# Nanobody edits against a VCBS repeat-containing protein

Target, from Amylibacter cionae (possibly a single domain of the protein): MLGDNLEWSRLTVTASDPASSYEIQLRSEVFEDVAPRLADLDGDDVPEVVVVQSHPRKGAQLAIYGPAGKRTATPYIGTRYRWLAPVGIADFNGDGAIDLAYVDRPHLFKGLQIWSYRDGNLHEVATVPDLTNHSIGEETIEGGLRYCDGRPEIVLADGGRAWVVVVYHQSGAFVRQTLGPYSPDAVKAALSRC

Starting nanobody: QVQLVESGGGLVQAGGSLRLSCAASERTDNIPLIGWFRQAPGKEREFVAAIFTDDNSTDYADSVKGRFTISRDNNKNTISLQMNSLKPEDTAVYYCAAITSPRPRPGLSWFDHWGQGTQVTVSS

Computed backbone of the complex, before any changes:
Amino acid sequence: MLGDNLEWSRLTVTASDPASSYEIQLRSEVFEDVAPRLADLDGDDVPEVVVVQSHPRKGAQLAIYGPAGKRTATPYIGTRYRWLAPVGIADFNGDGAIDLAYVDRPHLFKGLQIWSYRDGNLHEVATVPDLTNHSIGEETIEGGLRYCDGRPEIVLADGGRAWVVVVYHQSGAFVRQTLGPYSPDAVKAALSRC
Amino acid sequence: QVQLVESGGGLVQAGGSLRLSCAASERTDNIPLIGWFRQAPGKEREFVAAIFTDDNSTDYADSVKGRFTISRDNNKNTISLQMNSLKPEDTAVYYCAAITSPRPRPGLSWFDHWGQGTQVTVSS
């Protein structure tokens, strides 16, 4: 977990080919992520860092960093003490651009947000309502991605945590499908099979 | 710095009701997130209900949704938990807890102020 017991404003990124490292240092913000992610968002074989960071007055955003610094980010939620819970990184709609997914305010708004990365910027693709992947007090984010015949699918719960739900792109739209009654084990099982 | 004191626990029959109160040493407007956790014997402490004091938005654990209601009275610096349709499974020590840090990710390690707890026992 980043930043838990010292300074939560610093992240070190290390590469092995070629060997190099760089640091990300926040000034008035903190990293509020359980697990930052590396992904090659623009296809140049140099992974970007995708991480949740939090502003003391504006709440959270999903930020993208490279060796030269911050490249772009989603908008801040706009209200302090509001968080977002990452889901995954994939080309969800099959358009060749890598997409980022998270649940916006998993305790309140419960909206699955999907953003596309193009030309150094993020563009909103979709919001799928009434979905969550985190409850207050949980130390980890539930759910994630599975791949079914090469198609990335998002597994999480409905907003009331009554049902396990999968979200995927089909025929020009994001579709949600109920898989069965919710339990933490049912979510885990859904991630490992189609 | 913020002090939280619970009251209202006790013994109640299944199907009954109980109201817990949490008194805060400061105005609740100054406590961004405050709520209730519970711990049954031999189990981990679990989330029950919380209120975001900036807009009074609420969240509940699935196991209590529809039966429990959290409310805030800023004039009395209190947060209350109305517990209806109580079940033996609701038996636990109930803790009032608060997040005063600017960190918006609510996990157990973020709750930096805790009350001493009040026992709730639901008999069958």

The site consists mostly of target loops, which present aromatic and aliphatic side chains (Tyr81, Trp83, Leu108, Ile136) among charged ones (Glu32, Arg82, Glu139). The binder meets them mainly through CDR2 and CDR3. Residues are numbered sequentially along each chain, not by an antibody scheme. All structures and binding outcomes here are computed, not measured.

## 1. Ala50Thr

Binder Ala50, in CDR2, grazes target Ile136. With Ala50Thr, predicted engagement with the target fades sharply. The variant has no reliable pose, but a branched, polar threonine may be too much for the space beside Ile136.

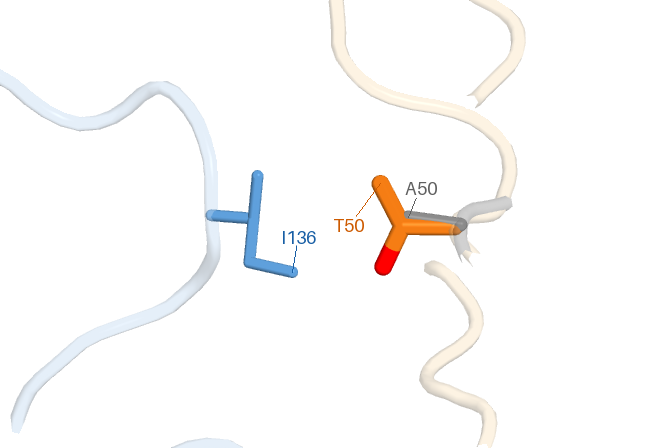
Ala50Thr overlaid on the earlier pose near Ile136, with the old side chain gray, the new one orange and the target blue. Each close-up shows one of several predicted models, with close polar atoms joined by dashes; the discussion ignores those that don't recur across predictions.

## 2. Ser57Val

Binder Ser57, in CDR2, rests against target Leu108. The model predicts severely impaired binding for Ser57Val. No dependable pose emerges. Although valine should suit a leucine neighbor, its branching may crowd the contact or strain the loop.

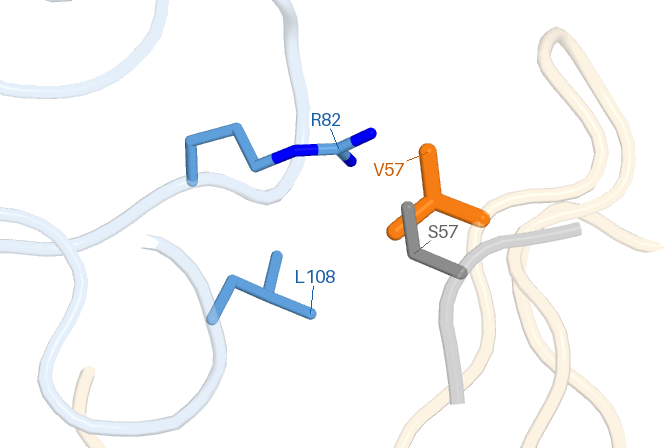
Ser57Val with target Arg82 and Leu108.

## 3. Asp55Glu and Asp59Gly

In the binder's CDR2, Asp55 forms a salt bridge with target Arg82, and Asp59 lies against target His107. The predicted binding call for the pair is weakened relative to the running best, still the starting design. The pose is uncertain. Glutamate's extra length could misplace the charge, and glycine leaves no side chain for His107, but the effects cannot be separated.

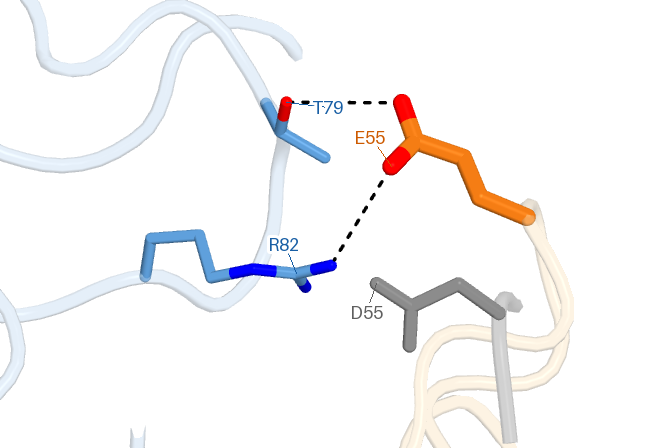
Asp55Glu with target Thr79 and Arg82.

## 4. Asp54Pro

Binder Asp54 also makes a salt bridge from CDR2 to target Arg82. Built from the running best, Asp54Pro is predicted to be much the weaker binder. It cannot be placed with confidence. Proline removes the charge and restricts the backbone, and either could be costly.

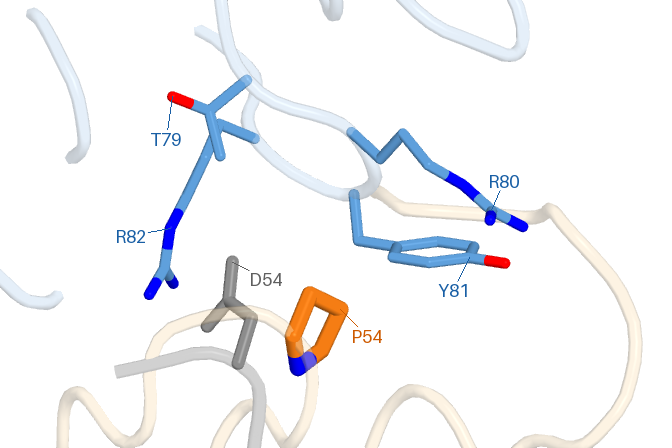
Asp54Pro with target Thr79, Arg80, Tyr81 and Arg82.

## 5. Pro102Ser

Binder Pro102, in CDR3, brushes target Pro56 and Tyr81. For Pro102Ser the computed verdict is neutral, and the edit is not kept. Serine still brushes Tyr81, while binder Pro104 loses target Glu32 and Ser54, and binder Arg105 loses target Trp83. These contacts appear dispensable.

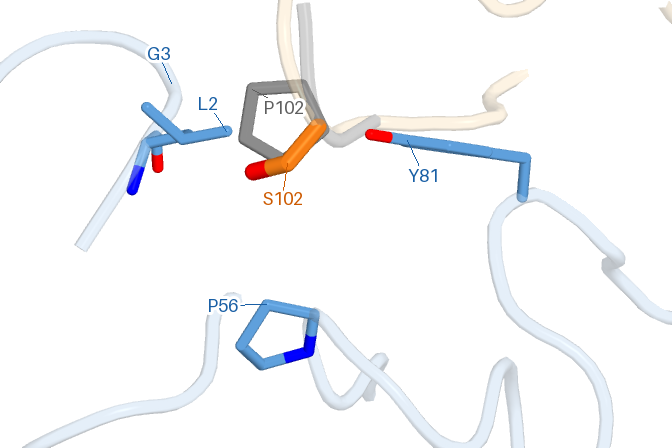
Pro102Ser with target Leu2, Gly3, Pro56 and Tyr81.

## 6. Leu108Arg

The binder's Leu108, in CDR3, sits against target Gly137 and hydrogen-bonds through its backbone to target Glu139. With Leu108Arg, predicted binding holds about steady, so leucine stays. Arginine retains both contacts and adds a backbone hydrogen bond with Gly137, while binder residues 103 to 105 reshuffle their contacts. It forms no salt bridge with Glu139, and the backbone probably matters more here than the side chain.

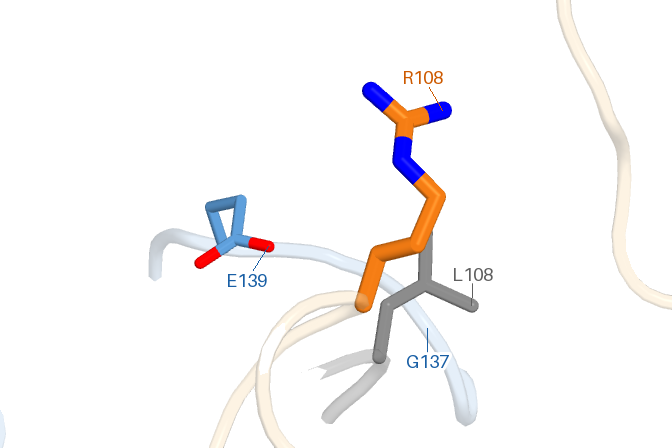
Leu108Arg with target Gly137 and Glu139.

## 7. Phe111His

Binder Phe111, in CDR3, packs against target Ile136. The Phe111His variant's engagement is expected to drop steeply. No trustworthy pose results. A smaller, more polar ring is probably a poor cover for isoleucine's hydrocarbon side chain.

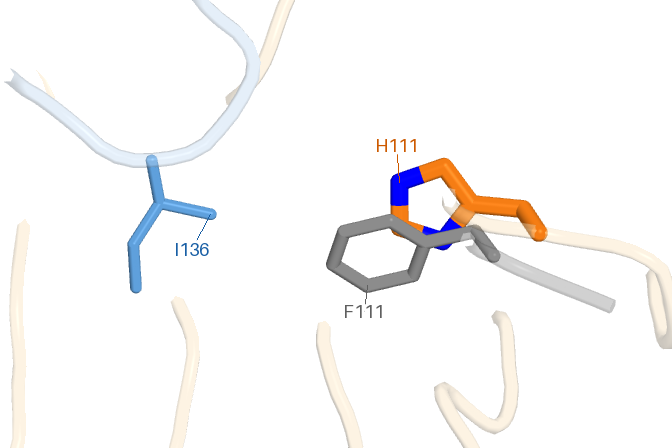
Phe111His with target Ile136.

## 8. Pro106Ser and Ser109Trp

In CDR3, binder Pro106 contacts target His107 and Ile136 and shares a backbone hydrogen bond with target Gly137. The backbone of binder Ser109 bonds to target Glu139. The model predicts greatly impaired binding for the pair, and gives no reliable pose. Serine may offer too little packing surface, or tryptophan may not fit; neither edit is tested alone.

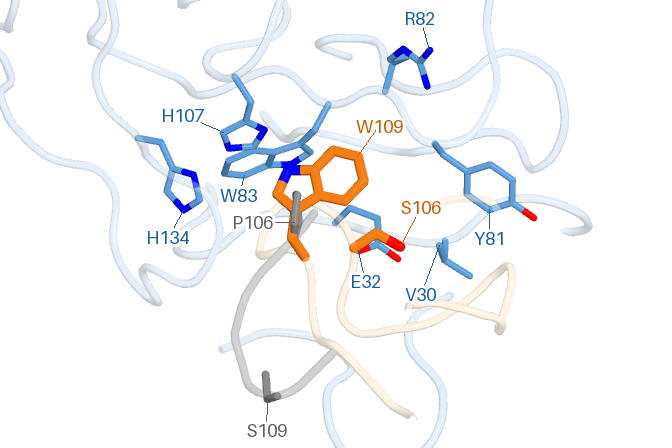
Pro106Ser and Ser109Trp overlaid on the earlier pose, with target residues including Glu32, Trp83, His107 and His134.

## 9. Arg105Gly and Pro106His

Binder Arg105, in CDR3, lies against target Val34 and Trp83, next to Pro106 and its contacts with target His107, Ile136 and Gly137. The predicted binding call is improved, and this variant becomes the running best.

Gly105 only skims Val34. His106 keeps the backbone bond with Gly137, hydrogen-bonds to target Glu32, and packs against Glu32, Trp83 and His134. Binder Ile99, Thr100 and Pro102 now engage target Tyr81, while binder Pro104 gives up Glu32, Ser54 and Trp83. Glycine may let the loop resettle so that histidine can serve both acidic and aromatic neighbors, though the credit belongs to the pair.

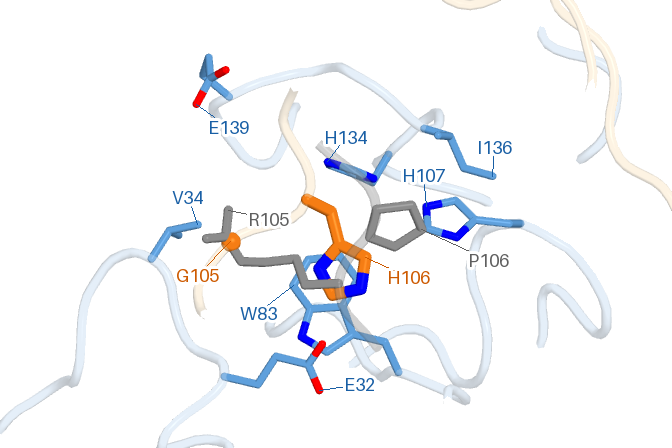
Arg105Gly and Pro106His with target residues including Glu32, Val34, Trp83 and His134.

## 10. Thr100Ser

Binder Thr100, in CDR3, hydrogen-bonds through its backbone to target Tyr81. Built from the new running best, Thr100Ser is predicted to be about equally strong and is not kept. The backbone bond survives, which probably makes threonine's methyl group unnecessary. A hydrogen bond from binder Trp110 to target Glu32 disappears at no evident cost.

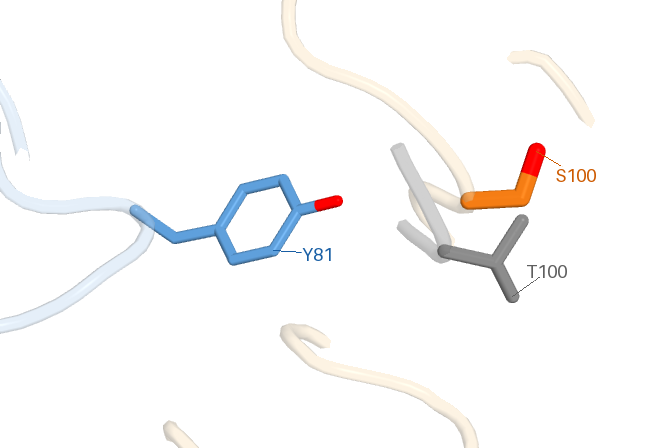
Thr100Ser with target Tyr81.

## 11. Phe52Val

Binder Phe52, in CDR2, packs against target Arg82 and Leu108. For Phe52Val the computed verdict is strongly unfavorable, with no convincing pose. Valine is probably too short to span both residues, and lacks an aromatic face for the arginine.

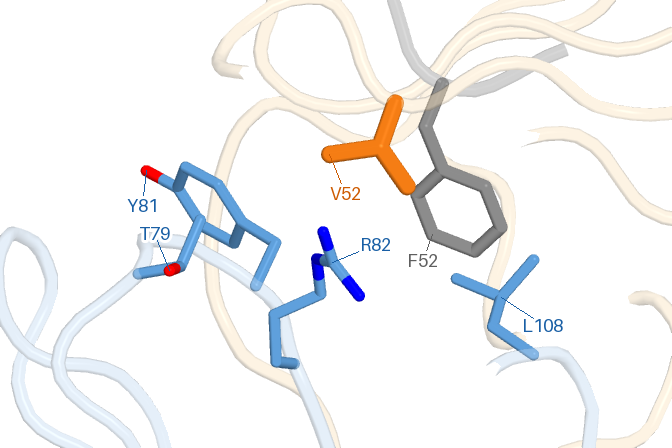
Phe52Val with target Thr79, Tyr81, Arg82 and Leu108.

## 12. Ser101Met

Binder Ser101, in CDR3, makes only glancing contact with target Tyr81. With Ser101Met, predicted binding stays about level, and serine remains. Methionine also reaches target Leu2 and Gly3, but apparently too lightly to add useful packing.

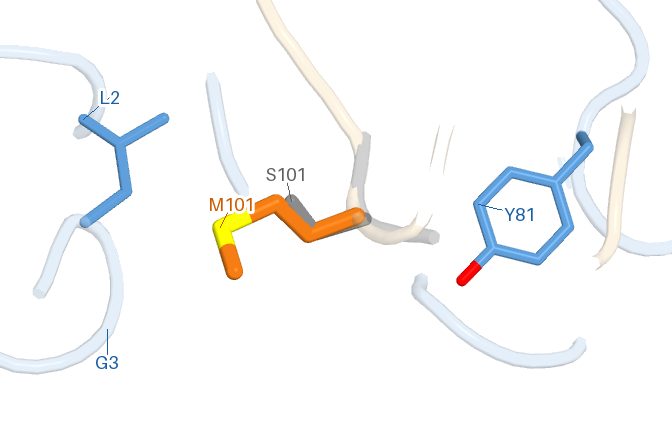
Ser101Met with target Leu2, Gly3 and Tyr81.

## 13. Phe52Trp

This edit again replaces the binder ring that lies against target Arg82 and Leu108. The Phe52Trp variant's predicted engagement intensifies, making it the running best. Tryptophan keeps both contacts, reaches target Ile136 and hydrogen-bonds to the backbone of target Tyr81, while binder Trp110 loses its bond to target Glu32. Taken with the valine result, this suggests that the position needs a broad aromatic face and benefits from the indole NH.

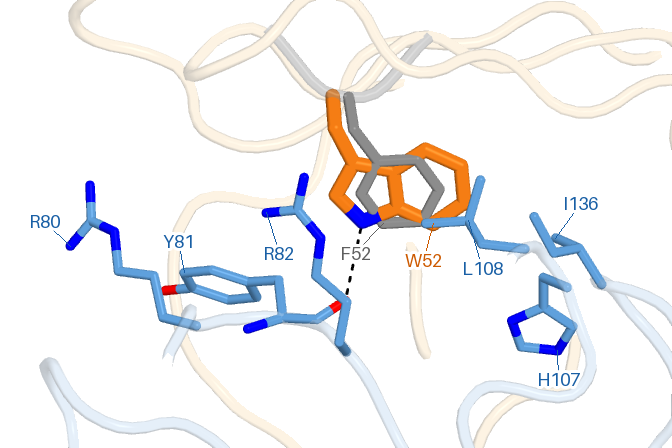
Phe52Trp with target Arg80, Tyr81, Arg82, His107, Leu108 and Ile136.

## 14. Ile99Leu

Binder Ile99, in CDR3, rests on target Tyr81. The model predicts improved binding for Ile99Leu, which is carried forward. Leucine also rests on Tyr81, and binder Trp52 no longer packs against target Ile136. The contacts do not explain the gain, though branching farther from the backbone may give an easier fit.

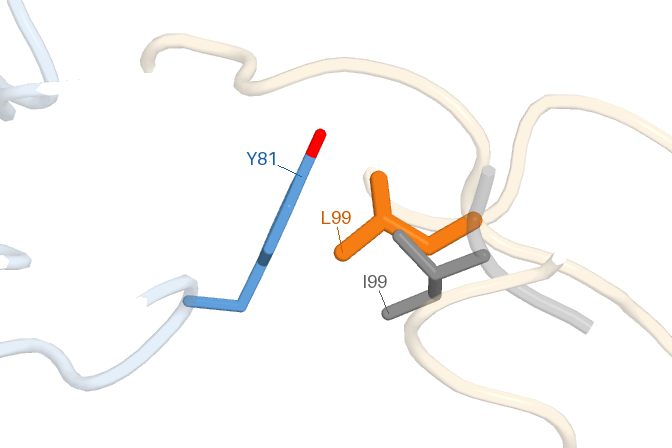
Ile99Leu with target Tyr81.

## 15. Gly107Lys

Binder Gly107, in CDR3, shares a backbone hydrogen bond with target Glu138. The predicted binding call for Gly107Lys is greatly weakened relative to the running best, so glycine stays.

Lysine loses that bond and merely grazes target Val34. Binder Trp52 regains target Ile136, but CDR3 loses Pro102's packing on target Tyr81, Pro104's backbone bond with target Asp33, and His106's bond to target Glu32. The loop probably needs a shape that glycine allows, and the nearby acids do not rescue a positive side chain.

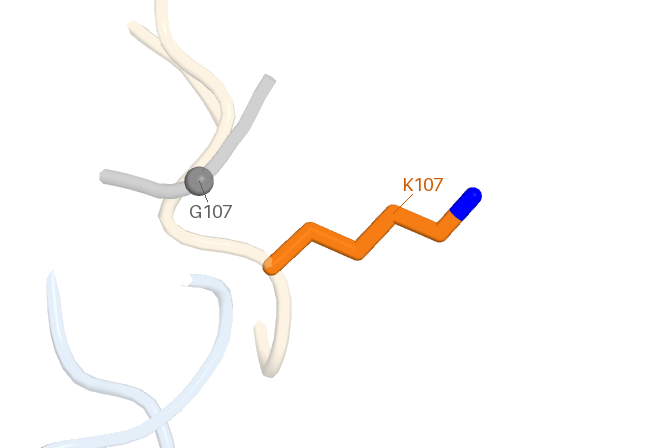
Gly107Lys, with the old binder overlaid on the new pose and no target residue close enough to draw.

## The final design

The best design overall is variant 14, carrying Phe52Trp, Ile99Leu, Arg105Gly and Pro106His. It is predicted to bind far better than the start, with a confidently modelled interface.

Final sequence: QVQLVESGGGLVQAGGSLRLSCAASERTDNIPLIGWFRQAPGKEREFVAAIWTDDNSTDYADSVKGRFTISRDNNKNTISLQMNSLKPEDTAVYYCAALTSPRPGHGLSWFDHWGQGTQVTVSS

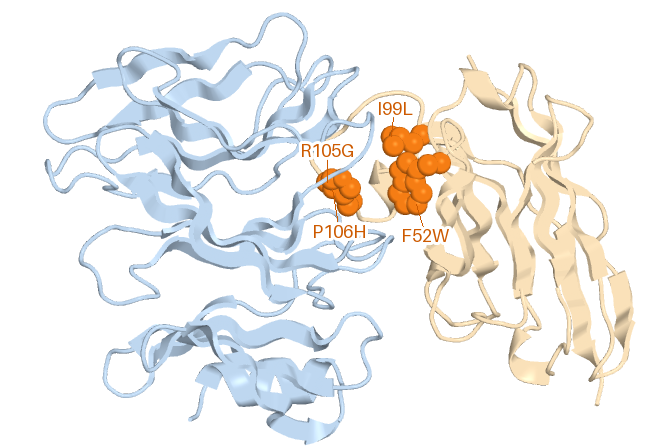
The final complex, with the target pale blue, the binder pale orange and side chains that differ from the start as orange spheres.

## What this target wants

In the binder's CDR2, the predictions favor tryptophan at 52 against target Arg82, Leu108 and the Tyr81 backbone, with Asp54 and Asp55 pairing with Arg82. They favor keeping Ala50 and Ser57 small, and retaining Asp59 beside target His107.

In CDR3, they favor leucine at 99 on target Tyr81, and Gly105 together with His106, which meets target Glu32 and Trp83. Gly107 preserves a backbone bond to target Glu138. Phe111 covers target Ile136, joined by binder Phe47 and Trp110, which are untested. Binder positions 100, 101, 102 and 108 tolerate the substitutions tried, without predicted gain.

The predictions argue against branched residues at binder positions 50 and 57, proline at 54, a short side chain at 52, lysine at 107 and a polar ring at 111. They also disfavor the pairs Asp55Glu with Asp59Gly and Pro106Ser with Ser109Trp.